Engineer: The binder covers a largely helical surface, edged by loops, on an AraC-type DNA-binding domain from Rivularia sp. PCC 7116.

The target sequence: MIAQAEQEMLSSFEKPLTLKQLAQKLGSSSSALSYGFKELFGMSPMRYLKVRRLNALRQRLKASYPEDCTITMLANQFGFWSAGNFARDCKDMFGELPSQLRNTRAISF

The starting antibody Fv: VH: EVQLQQSGPELVKPGASVKISCKASGYDFTDFYLHWVKQSHGKSLEWVGYTNPGLGATGYNQKFKSKATLTLDNSSRTAYMELRSLTSEDSAVYYCVREDDESGATRLDYWGQGTTLTVSS VL: DIKMTQSPSSMYASLGERVTITCKASQGIGNEVSWFQQKPGKSPKTLIYRASNLLDGVPSRFSGSGSGQDYSLTISSLEYEDMGIYYCLQDYDIDYTFGAGTKLELK

Predicted starting complex, target first:
Amino acid sequence: MIAQAEQEMLSSFEKPLTLKQLAQKLGSSSSALSYGFKELFGMSPMRYLKVRRLNALRQRLKASYPEDCTITMLANQFGFWSAGNFARDCKDMFGELPSQLRNTRAISF
Amino acid sequence: EVQLQQSGPELVKPGASVKISCKASGYDFTDFYLHWVKQSHGKSLEWVGYTNPGLGATGYNQKFKSKATLTLDNSSRTAYMELRSLTSEDSAVYYCVREDDESGATRLDYWGQGTTLTVSS
Amino acid sequence: DIKMTQSPSSMYASLGERVTITCKASQGIGNEVSWFQQKPGKSPKTLIYRASNLLDGVPSRFSGSGSGQDYSLTISSLEYEDMGIYYCLQDYDIDYTFGAGTKLELK
Repeated sequence: MIAQAEQEMLSSFEKPLTLKQLAQKLGSSSSALSYGFKELFGMSPMRYLKVRRLNALRQRLKASYPEDCTITMLANQFGFWSAGNFARDCKDMFGELPSQLRNTRAISF
Repeated sequence: EVQLQQSGPELVKPGASVKISCKASGYDFTDFYLHWVKQSHGKSLEWVGYTNPGLGATGYNQKFKSKATLTLDNSSRTAYMELRSLTSEDSAVYYCVREDDESGATRLDYWGQGTTLTVSS
Repeated sequence: DIKMTQSPSSMYASLGERVTITCKASQGIGNEVSWFQQKPGKSPKTLIYRASNLLDGVPSRFSGSGSGQDYSLTISSLEYEDMGIYYCLQDYDIDYTFGAGTKLELK
């Protein structure tokens, strides 16, 4: 069940996905899914999805140039629609703003 | 049922510090952001900052960065706001507010009852 | 900081009247606006998030609209329980800012 849930999450980051929808697709309850994720990953399913989206987006930011696409365009592709909330999430998780993440790709060698 | 229970009213002297608490129940404390909001003179609202219990992160409105310290105790499901070097300008009602960001939008869906702080000489 | 200019600062309206309250942002904010109601002696209550989405339990007479810099909250038919102060908030920027509020009073 949990492995199937993870595969469903990873199939499309852009597409909205609620806990209820995920549970329905797996033939499970929201409670059972939440319990399983907290046991295995230490976090809720929807928080896990957010973490996975942020990590994938970080890789795309590091591989992108401002002249090719905006940070907002990339964020939207990974399901982030508020510029402020996206910046907050990046700073919380990575310690850097989205613009800083794109500018530090040379440092990561 | 989601509840945010704040600590009771405070009457303090200028120059002192105060620590206001916000105890959460009815949901997984680590899944949601908590915000702090100041209301002056029964009307003026200002955003103070937020805490992220899941990652232990905090962020501040620049205006409040030297005034407020936001902390968490995940084991007791409690958020704290410490206000230091109090002046009469800090007299206000302070709210904690839960943010549910599941849909990618900011949903401030539950508000605490408020904590009245009075700073008087 | 993004400034939210809310108008009017106060207004009187009659029961059953259509009421509109506006907020203008100092820049485009991509529909990242919430609306709140506060009754005397109570905590604020969130009505609308992301410009037009009602929270559960909010009466359908409330609606939100707008784009770019200009946003509105509309009460299609005013009821007695709708008296209070209404606020907008932008969460587009990392530093959230509120409008100054609109006090809605019964005529």

Numbering is sequential along each chain. Binder residues carry HC or LC, for heavy or light chain, and the rest are the target's. What does this surface offer?

Analyst: Mixed charges, with basic K38, R47, K50 and R88 and acidic D89 and D92, plus a loop around W81. Every structure and binding effect here is a computational prediction, with no experimental measurement behind it.

Engineer: Take HC Y33K/S103A. The tyrosine hydrogen-bonds to K50 and D89 and rests against R88, while the serine has no steady partner.

Analyst: The pair is predicted to be harmless, without a gain, so the start remains the working design. The lysine bonds to D89 and N85 but sits near positive K50 and R88, and the HC E99 salt bridge to R88 disappears. These effects may cancel.

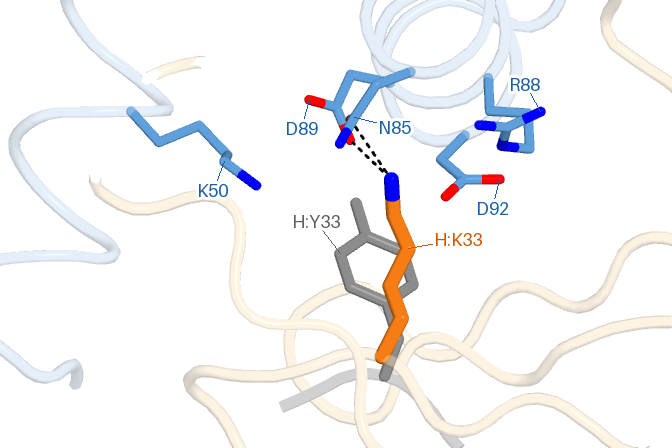
HC Y33K near target K50, N85, R88, D89 and D92, with the old side chain gray, the new one orange and target residues blue. In every panel, a dashed line is a polar contact in that particular model; the text counts only contacts that most of the models share.

Engineer: What about HC T30N/G54A, where both original residues only graze R47?

Analyst: Predicted affinity is about the same, and neither is kept. HC N30 hydrogen-bonds to R47 through its backbone, while the alanine's methyl seems too small to add much contact.

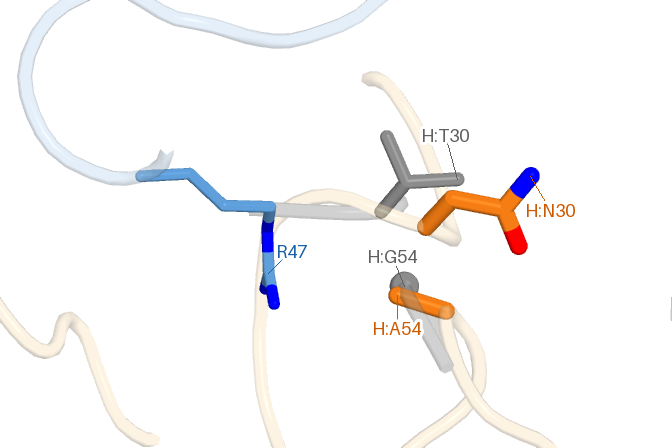
HC T30N/G54A beside target R47.

Engineer: And HC G54F/S103A/T106S with LC Y96M? The glycine brushes R47, the serine lacks a partner, the threonine hydrogen-bonds to N85, and the tyrosine to N85 and R88.

Analyst: This set is predicted to boost binding and becomes the working design. HC F54 lies against M43, R47 and V51, and the HC S106 backbone bonds to S82. HC A103 skims the loops around T18 and W81, and LC M96 hardly reaches R88. Covering nonpolar surface with a ring plausibly helps, but no mutation can be credited alone.

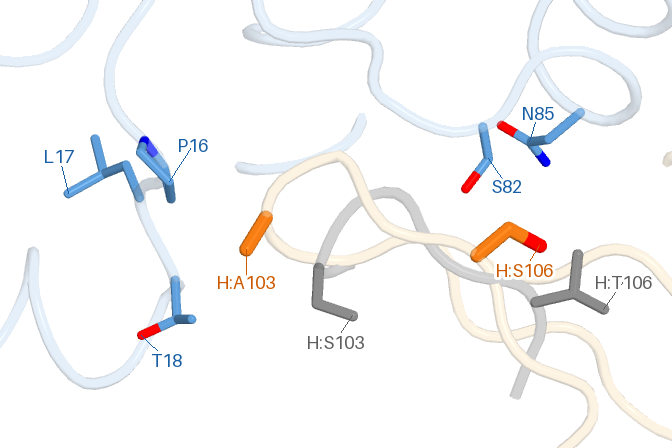
HC S103A/T106S with target P16, L17, T18, S82 and N85.

Engineer: How does HC F54Y/D101S fare? That ring meets M43, R47 and V51, and the aspartate forms a salt bridge with K50, close to like-charged D89.

Analyst: Predicted binding is much weaker, so both are dropped. The tyrosine retains only R47, and the serine offers K50 a neutral hydrogen bond. Lost charge pairing or reduced ring contact could be responsible.

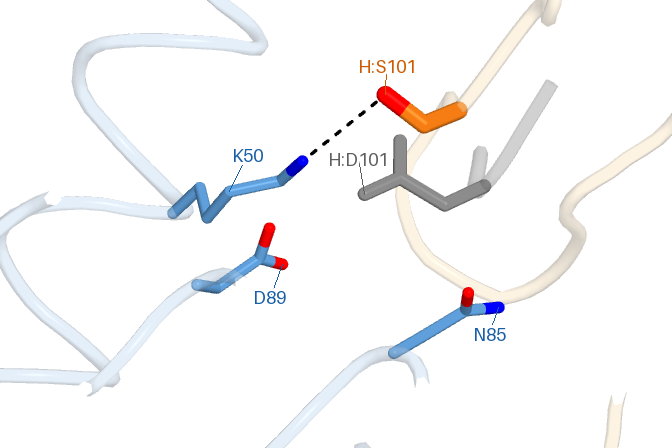
HC D101S near target K50, N85 and D89.

Engineer: Consider HC D31T/Y50F/E99D with LC D93R. HC D31 hydrogen-bonds to S44, HC Y50 touches R88 and bonds to D92, HC E99 engages N85 and R88, and LC D93 skims G84 and R88.

Analyst: They are expected to hurt badly and are discarded. No reliable binding arrangement emerges, so the cause is uncertain. Removing the hydroxyl that serves D92, shortening an R88 partner and adding positive charge near R88 are all candidates.

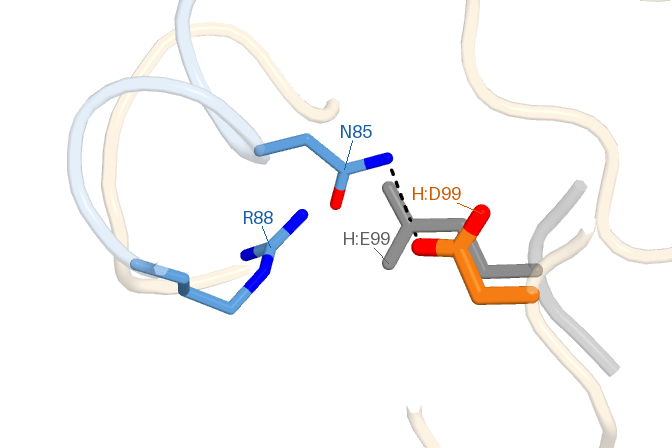
HC E99D beside target N85 and R88.

Engineer: What of HC N52D/E102D/G104S with LC E32D? The asparagine bonds to D92, HC E102 meets T18 and the L19 backbone, the glycine pairs backbones with W81 and S82, and LC E32 contacts S82 and A83.

Analyst: Predicted affinity is lower, and the working design stands. HC D52 gains a salt bridge to R47 but faces negative D92. The shortened acids lose their bonds to L19 and A83, and the serine loses the backbone pairing. Repulsion and lost reach may both contribute.

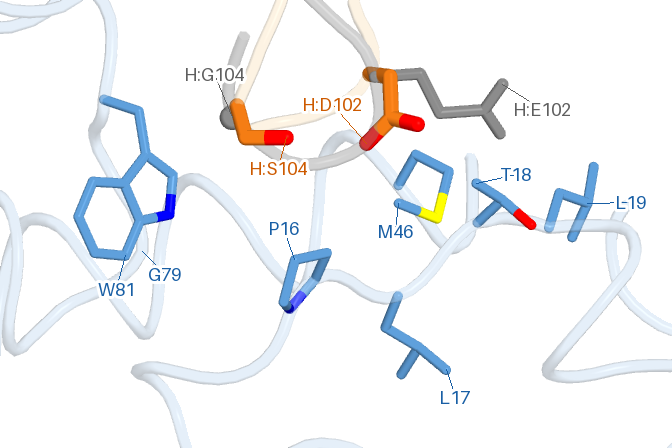
HC G104S/E102D among target P16, L17, T18, L19, M46, G79 and W81.

Engineer: Take HC D28E/D101Y/A103M with LC I94V. HC D28 grazes K38, HC D101 pairs with K50, the alanine skims the loops, and the isoleucine lies against A87, R88 and K91.

Analyst: This variant is predicted to be very harmful and is set aside. HC E28 reaches K38, the methionine meets P16, and the valine touches R88 and L97. But the tyrosine rests on N85 without the K50 salt bridge, and bonds to L19 and S82 vanish. Removing HC D101 is again a suspect.

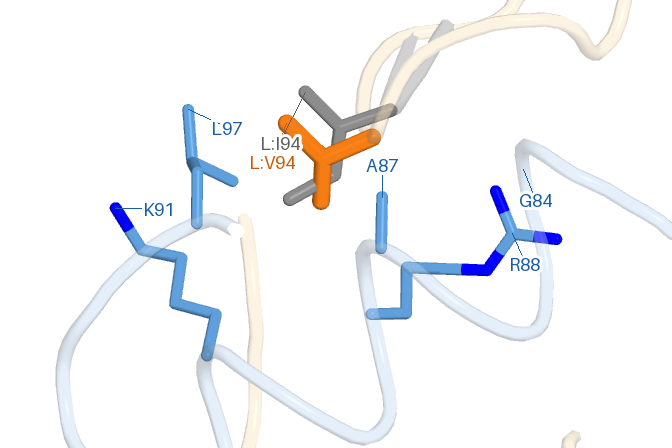
LC I94V with target G84, A87, R88, K91 and L97.

Engineer: And HC D31Q alone, replacing the aspartate that hydrogen-bonds to S44?

Analyst: It is predicted to diminish binding sharply, so the aspartate stays. Glutamine keeps the S44 bond, although HC E102 loses its bond to L19. The contacts hardly explain so large a drop. Perhaps a short, negative side chain suits the neighborhood of R47 and K38.

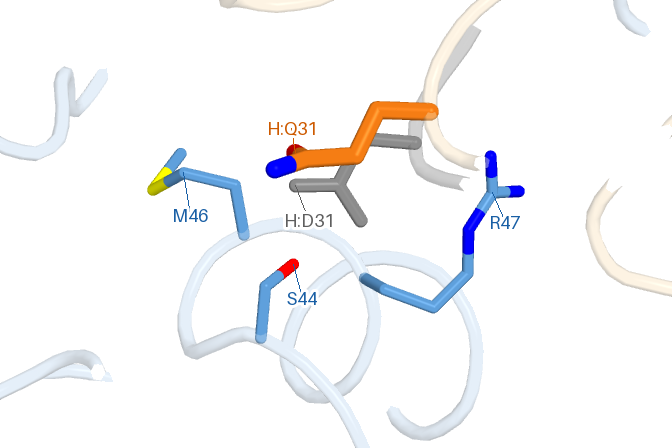
HC D31Q near target S44, M46 and R47.

Engineer: What happens with HC Y33R/A57I and LC L55E/I94L? The tyrosine now touches R88 and bonds to D89 and D92, and the alanine meets D92. LC L55 has no steady contact, and LC I94 lies along A87, R88 and K91.

Analyst: Predicted binding is essentially unchanged, and nothing carries forward. Arginine forms salt bridges with D89 and D92, possibly offset by nearby K50 and R88. HC I57 still meets D92, LC E55 stays out of contact, and LC L94 trades K91 for L97.

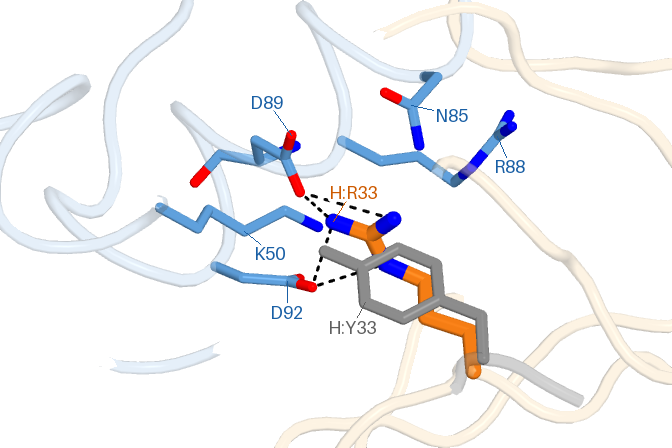
HC Y33R among target K50, N85, R88, D89 and D92.

Engineer: How about HC H35Q? The histidine sits against R88.

Analyst: That is expected to hurt, so histidine is retained. Glutamine scarcely reaches R88, HC E99 loses N85, and HC Y33 loses its bond to D92. Although new salt bridges appear elsewhere, the ring probably supports this central cluster better than a flexible amide.

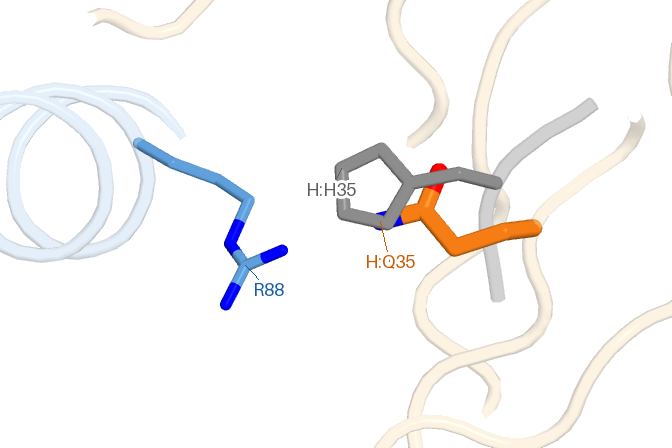
HC H35Q beside target R88.

Engineer: And HC Y33K by itself, replacing the tyrosine that contacts R88, D89 and D92?

Analyst: Here it is predicted to be helpful, and it joins the working design. Lysine forms a salt bridge with D89 and a hydrogen bond to N85, apparently outweighing the nearby positive charges. It gave no gain in the earlier variant, which lacked HC F54, HC S106 and LC M96, so its value seems to depend on context.

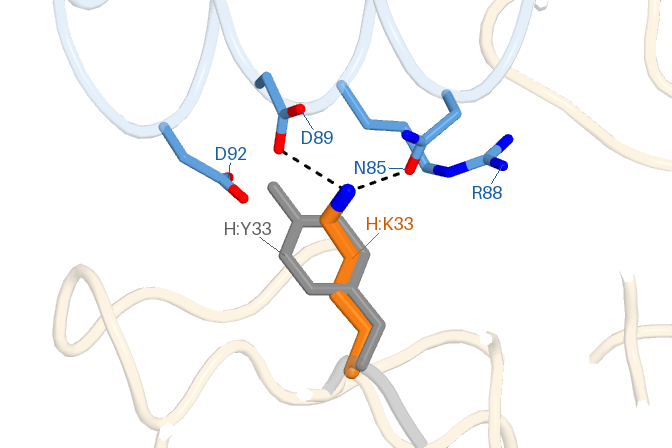
HC Y33K with target N85, R88, D89 and D92.

Engineer: What does HC F54Y do alone? The phenylalanine currently lies against R47 and V51.

Analyst: It is predicted to be neutral, and phenylalanine stays. Tyrosine keeps R47 and exchanges V51 for hydrogen bonds to K50 and D89, apparently an even trade. That points to HC D101S in the earlier pairing, though the background differs.

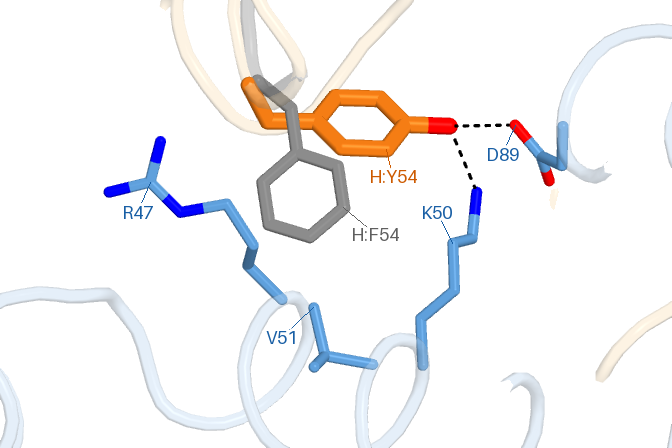
HC F54Y near target R47, K50, V51 and D89.

Engineer: Consider HC Y50I/G104K. The tyrosine contacts R88 and bonds to D92, and the glycine pairs backbones with W81 and S82.

Analyst: Predicted affinity is far lower, with no trustworthy placement of the binder, and both are rejected. Isoleucine has neither ring nor hydroxyl, and lysine may crowd the loop that glycine approaches so closely. Either could be enough.

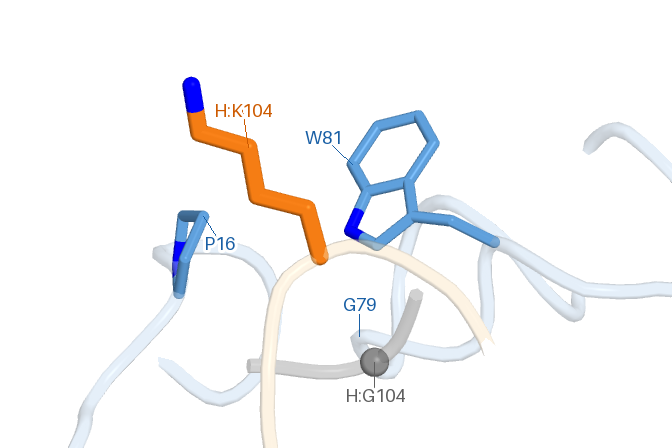
HC G104K laid onto the working design's pose, near target P16, G79 and W81.

Engineer: What about HC D31Y/Y50W/D101P with LC M96T? HC D31 bonds to S44, HC Y50 meets R88 and D92, HC D101 engages K50 and N85, and the methionine brushes R88.

Analyst: The combination is predicted to diminish binding severely and goes no further. The complex is too uncertain to read contacts from. Both acids and the tyrosine hydroxyl are removed, and proline may distort the loop, so blame cannot be assigned.

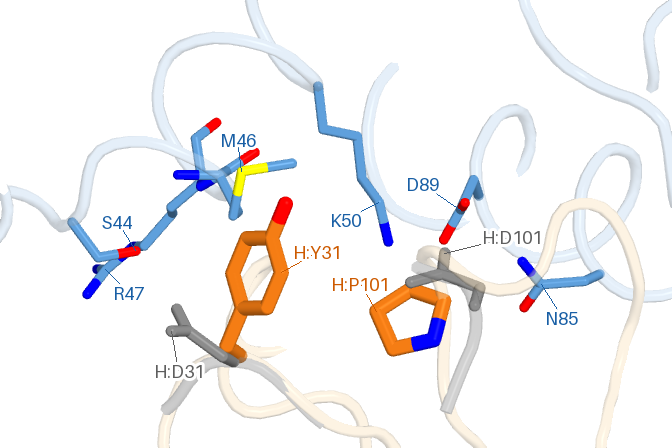
HC D31Y/D101P laid onto the working design's pose, near target S44, M46, R47, K50, N85 and D89.

Engineer: And HC T30I/D31N with LC D93Y/M96V? The threonine hydrogen-bonds to R47 and HC D31 to S44. Both LC residues graze R88, with LC D93 also near G84.

Analyst: Predicted binding is much weaker, leaving the working design as it is. The isoleucine merely brushes R47, the asparagine has no steady partner, and the LC contacts stay faint. Bonds to K38 and L19 also go. Asparagine resembles aspartate in size, so charge may matter at HC 31, though it is not isolated here.

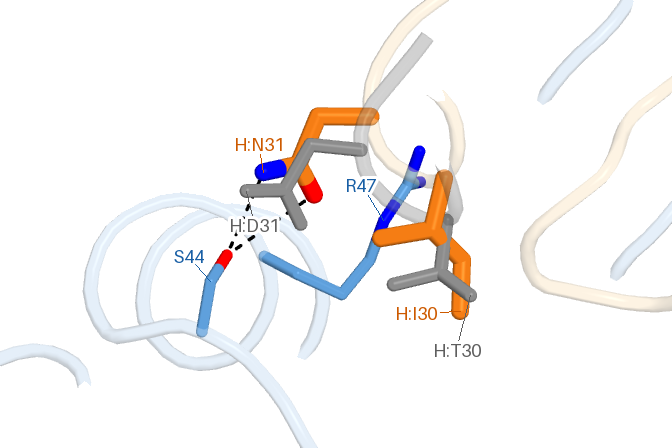
HC D31N/T30I beside target S44 and R47.

Engineer: Take HC F54M/E102L. The ring meets R47 and V51, and the glutamate touches T18 and bonds to the L19 backbone.

Analyst: The pair is predicted to be harmless but offers no advantage, so it is not adopted. Methionine lies along M46, R47 and K50, while leucine makes only light contact. The L19 bond and the HC G104 backbone pairing both disappear, suggesting that contacts elsewhere can compensate for them.

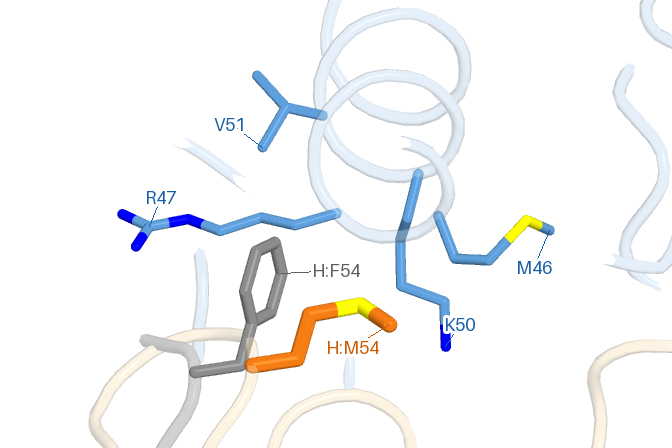
HC F54M with target M46, R47, K50 and V51.

Engineer: How does HC F54W/L55Y fare? The phenylalanine rests against R47 and V51, and the leucine against D92 and M93.

Analyst: Predicted affinity is higher, and both enter the working design. Tryptophan covers M43 and R47, while tyrosine keeps D92 and M93. Broader rings probably bury more of the methionines and the arginine's flat face, though their shares cannot be separated.

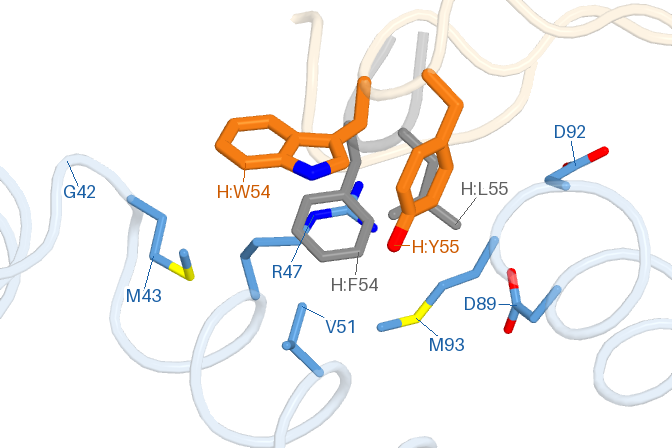
HC F54W/L55Y among target G42, M43, R47, V51, D89, D92 and M93.

Engineer: What of HC E99V with LC D91S? Both acids form salt bridges with R88. The glutamate also touches N85, and the aspartate pairs backbones with G84.

Analyst: This is predicted to be harmful, and neither is kept. Valine has no steady contact, the serine's backbone bonds to S82 instead, and HC H35 loses R88. Stripping the acidic partners from that arginine is the likely cost.

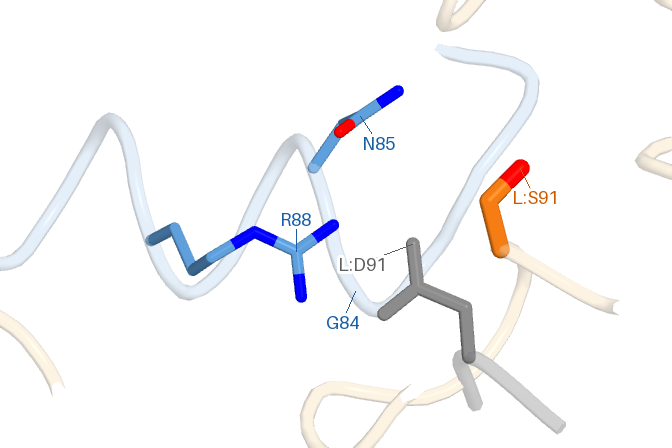
LC D91S near target G84, N85 and R88.

Engineer: Which design is best overall?

Analyst: The one carrying HC Y33K/G54W/L55Y/S103A/T106S and LC Y96M. Its modelled interface is confident, and its predicted binding is far stronger than the start's.

Its sequence: VH: EVQLQQSGPELVKPGASVKISCKASGYDFTDFKLHWVKQSHGKSLEWVGYTNPWYGATGYNQKFKSKATLTLDNSSRTAYMELRSLTSEDSAVYYCVREDDEAGASRLDYWGQGTTLTVSS VL: DIKMTQSPSSMYASLGERVTITCKASQGIGNEVSWFQQKPGKSPKTLIYRASNLLDGVPSRFSGSGSGQDYSLTISSLEYEDMGIYYCLQDYDIDMTFGAGTKLELK

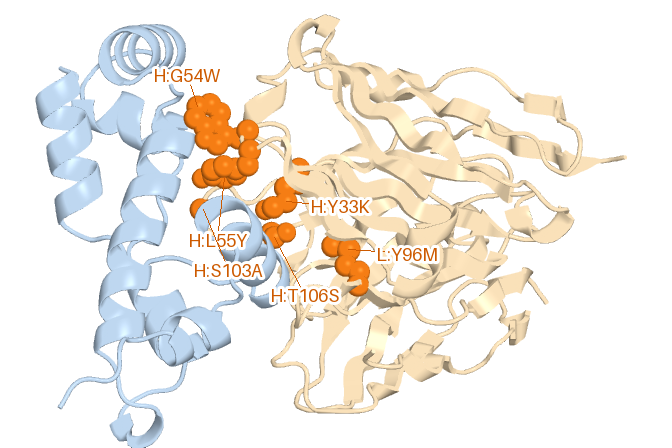
The whole final complex, with the target pale blue, the binder pale orange and side chains that differ from the start as orange spheres.

Engineer: So what does this target want from a binder?

Analyst: The predictions favor surrounding R88 with acids at HC 99 and LC 91 and rings at HC 35 and HC 50. They favor lysine at HC 33 for D89 and N85, in the right context, and neutral hydrogen-bond donors, HC Y50 and HC N52, for D92. Large aromatics at HC 54 and HC 55 suit M43, R47 and M93. Aspartates fit at HC 31, by S44 and R47, and at HC 101, by K50. Small residues at HC 104 and HC 106 allow backbone bonds to the W81 loop.

They argue against replacing HC D31 or HC H35, each costly alone. Every variant altering HC Y50, HC D101 or HC G104 also has weaker predicted binding, though always with other mutations present. Avoid leaving R88 without acidic partners, and be wary of placing an acid against D92.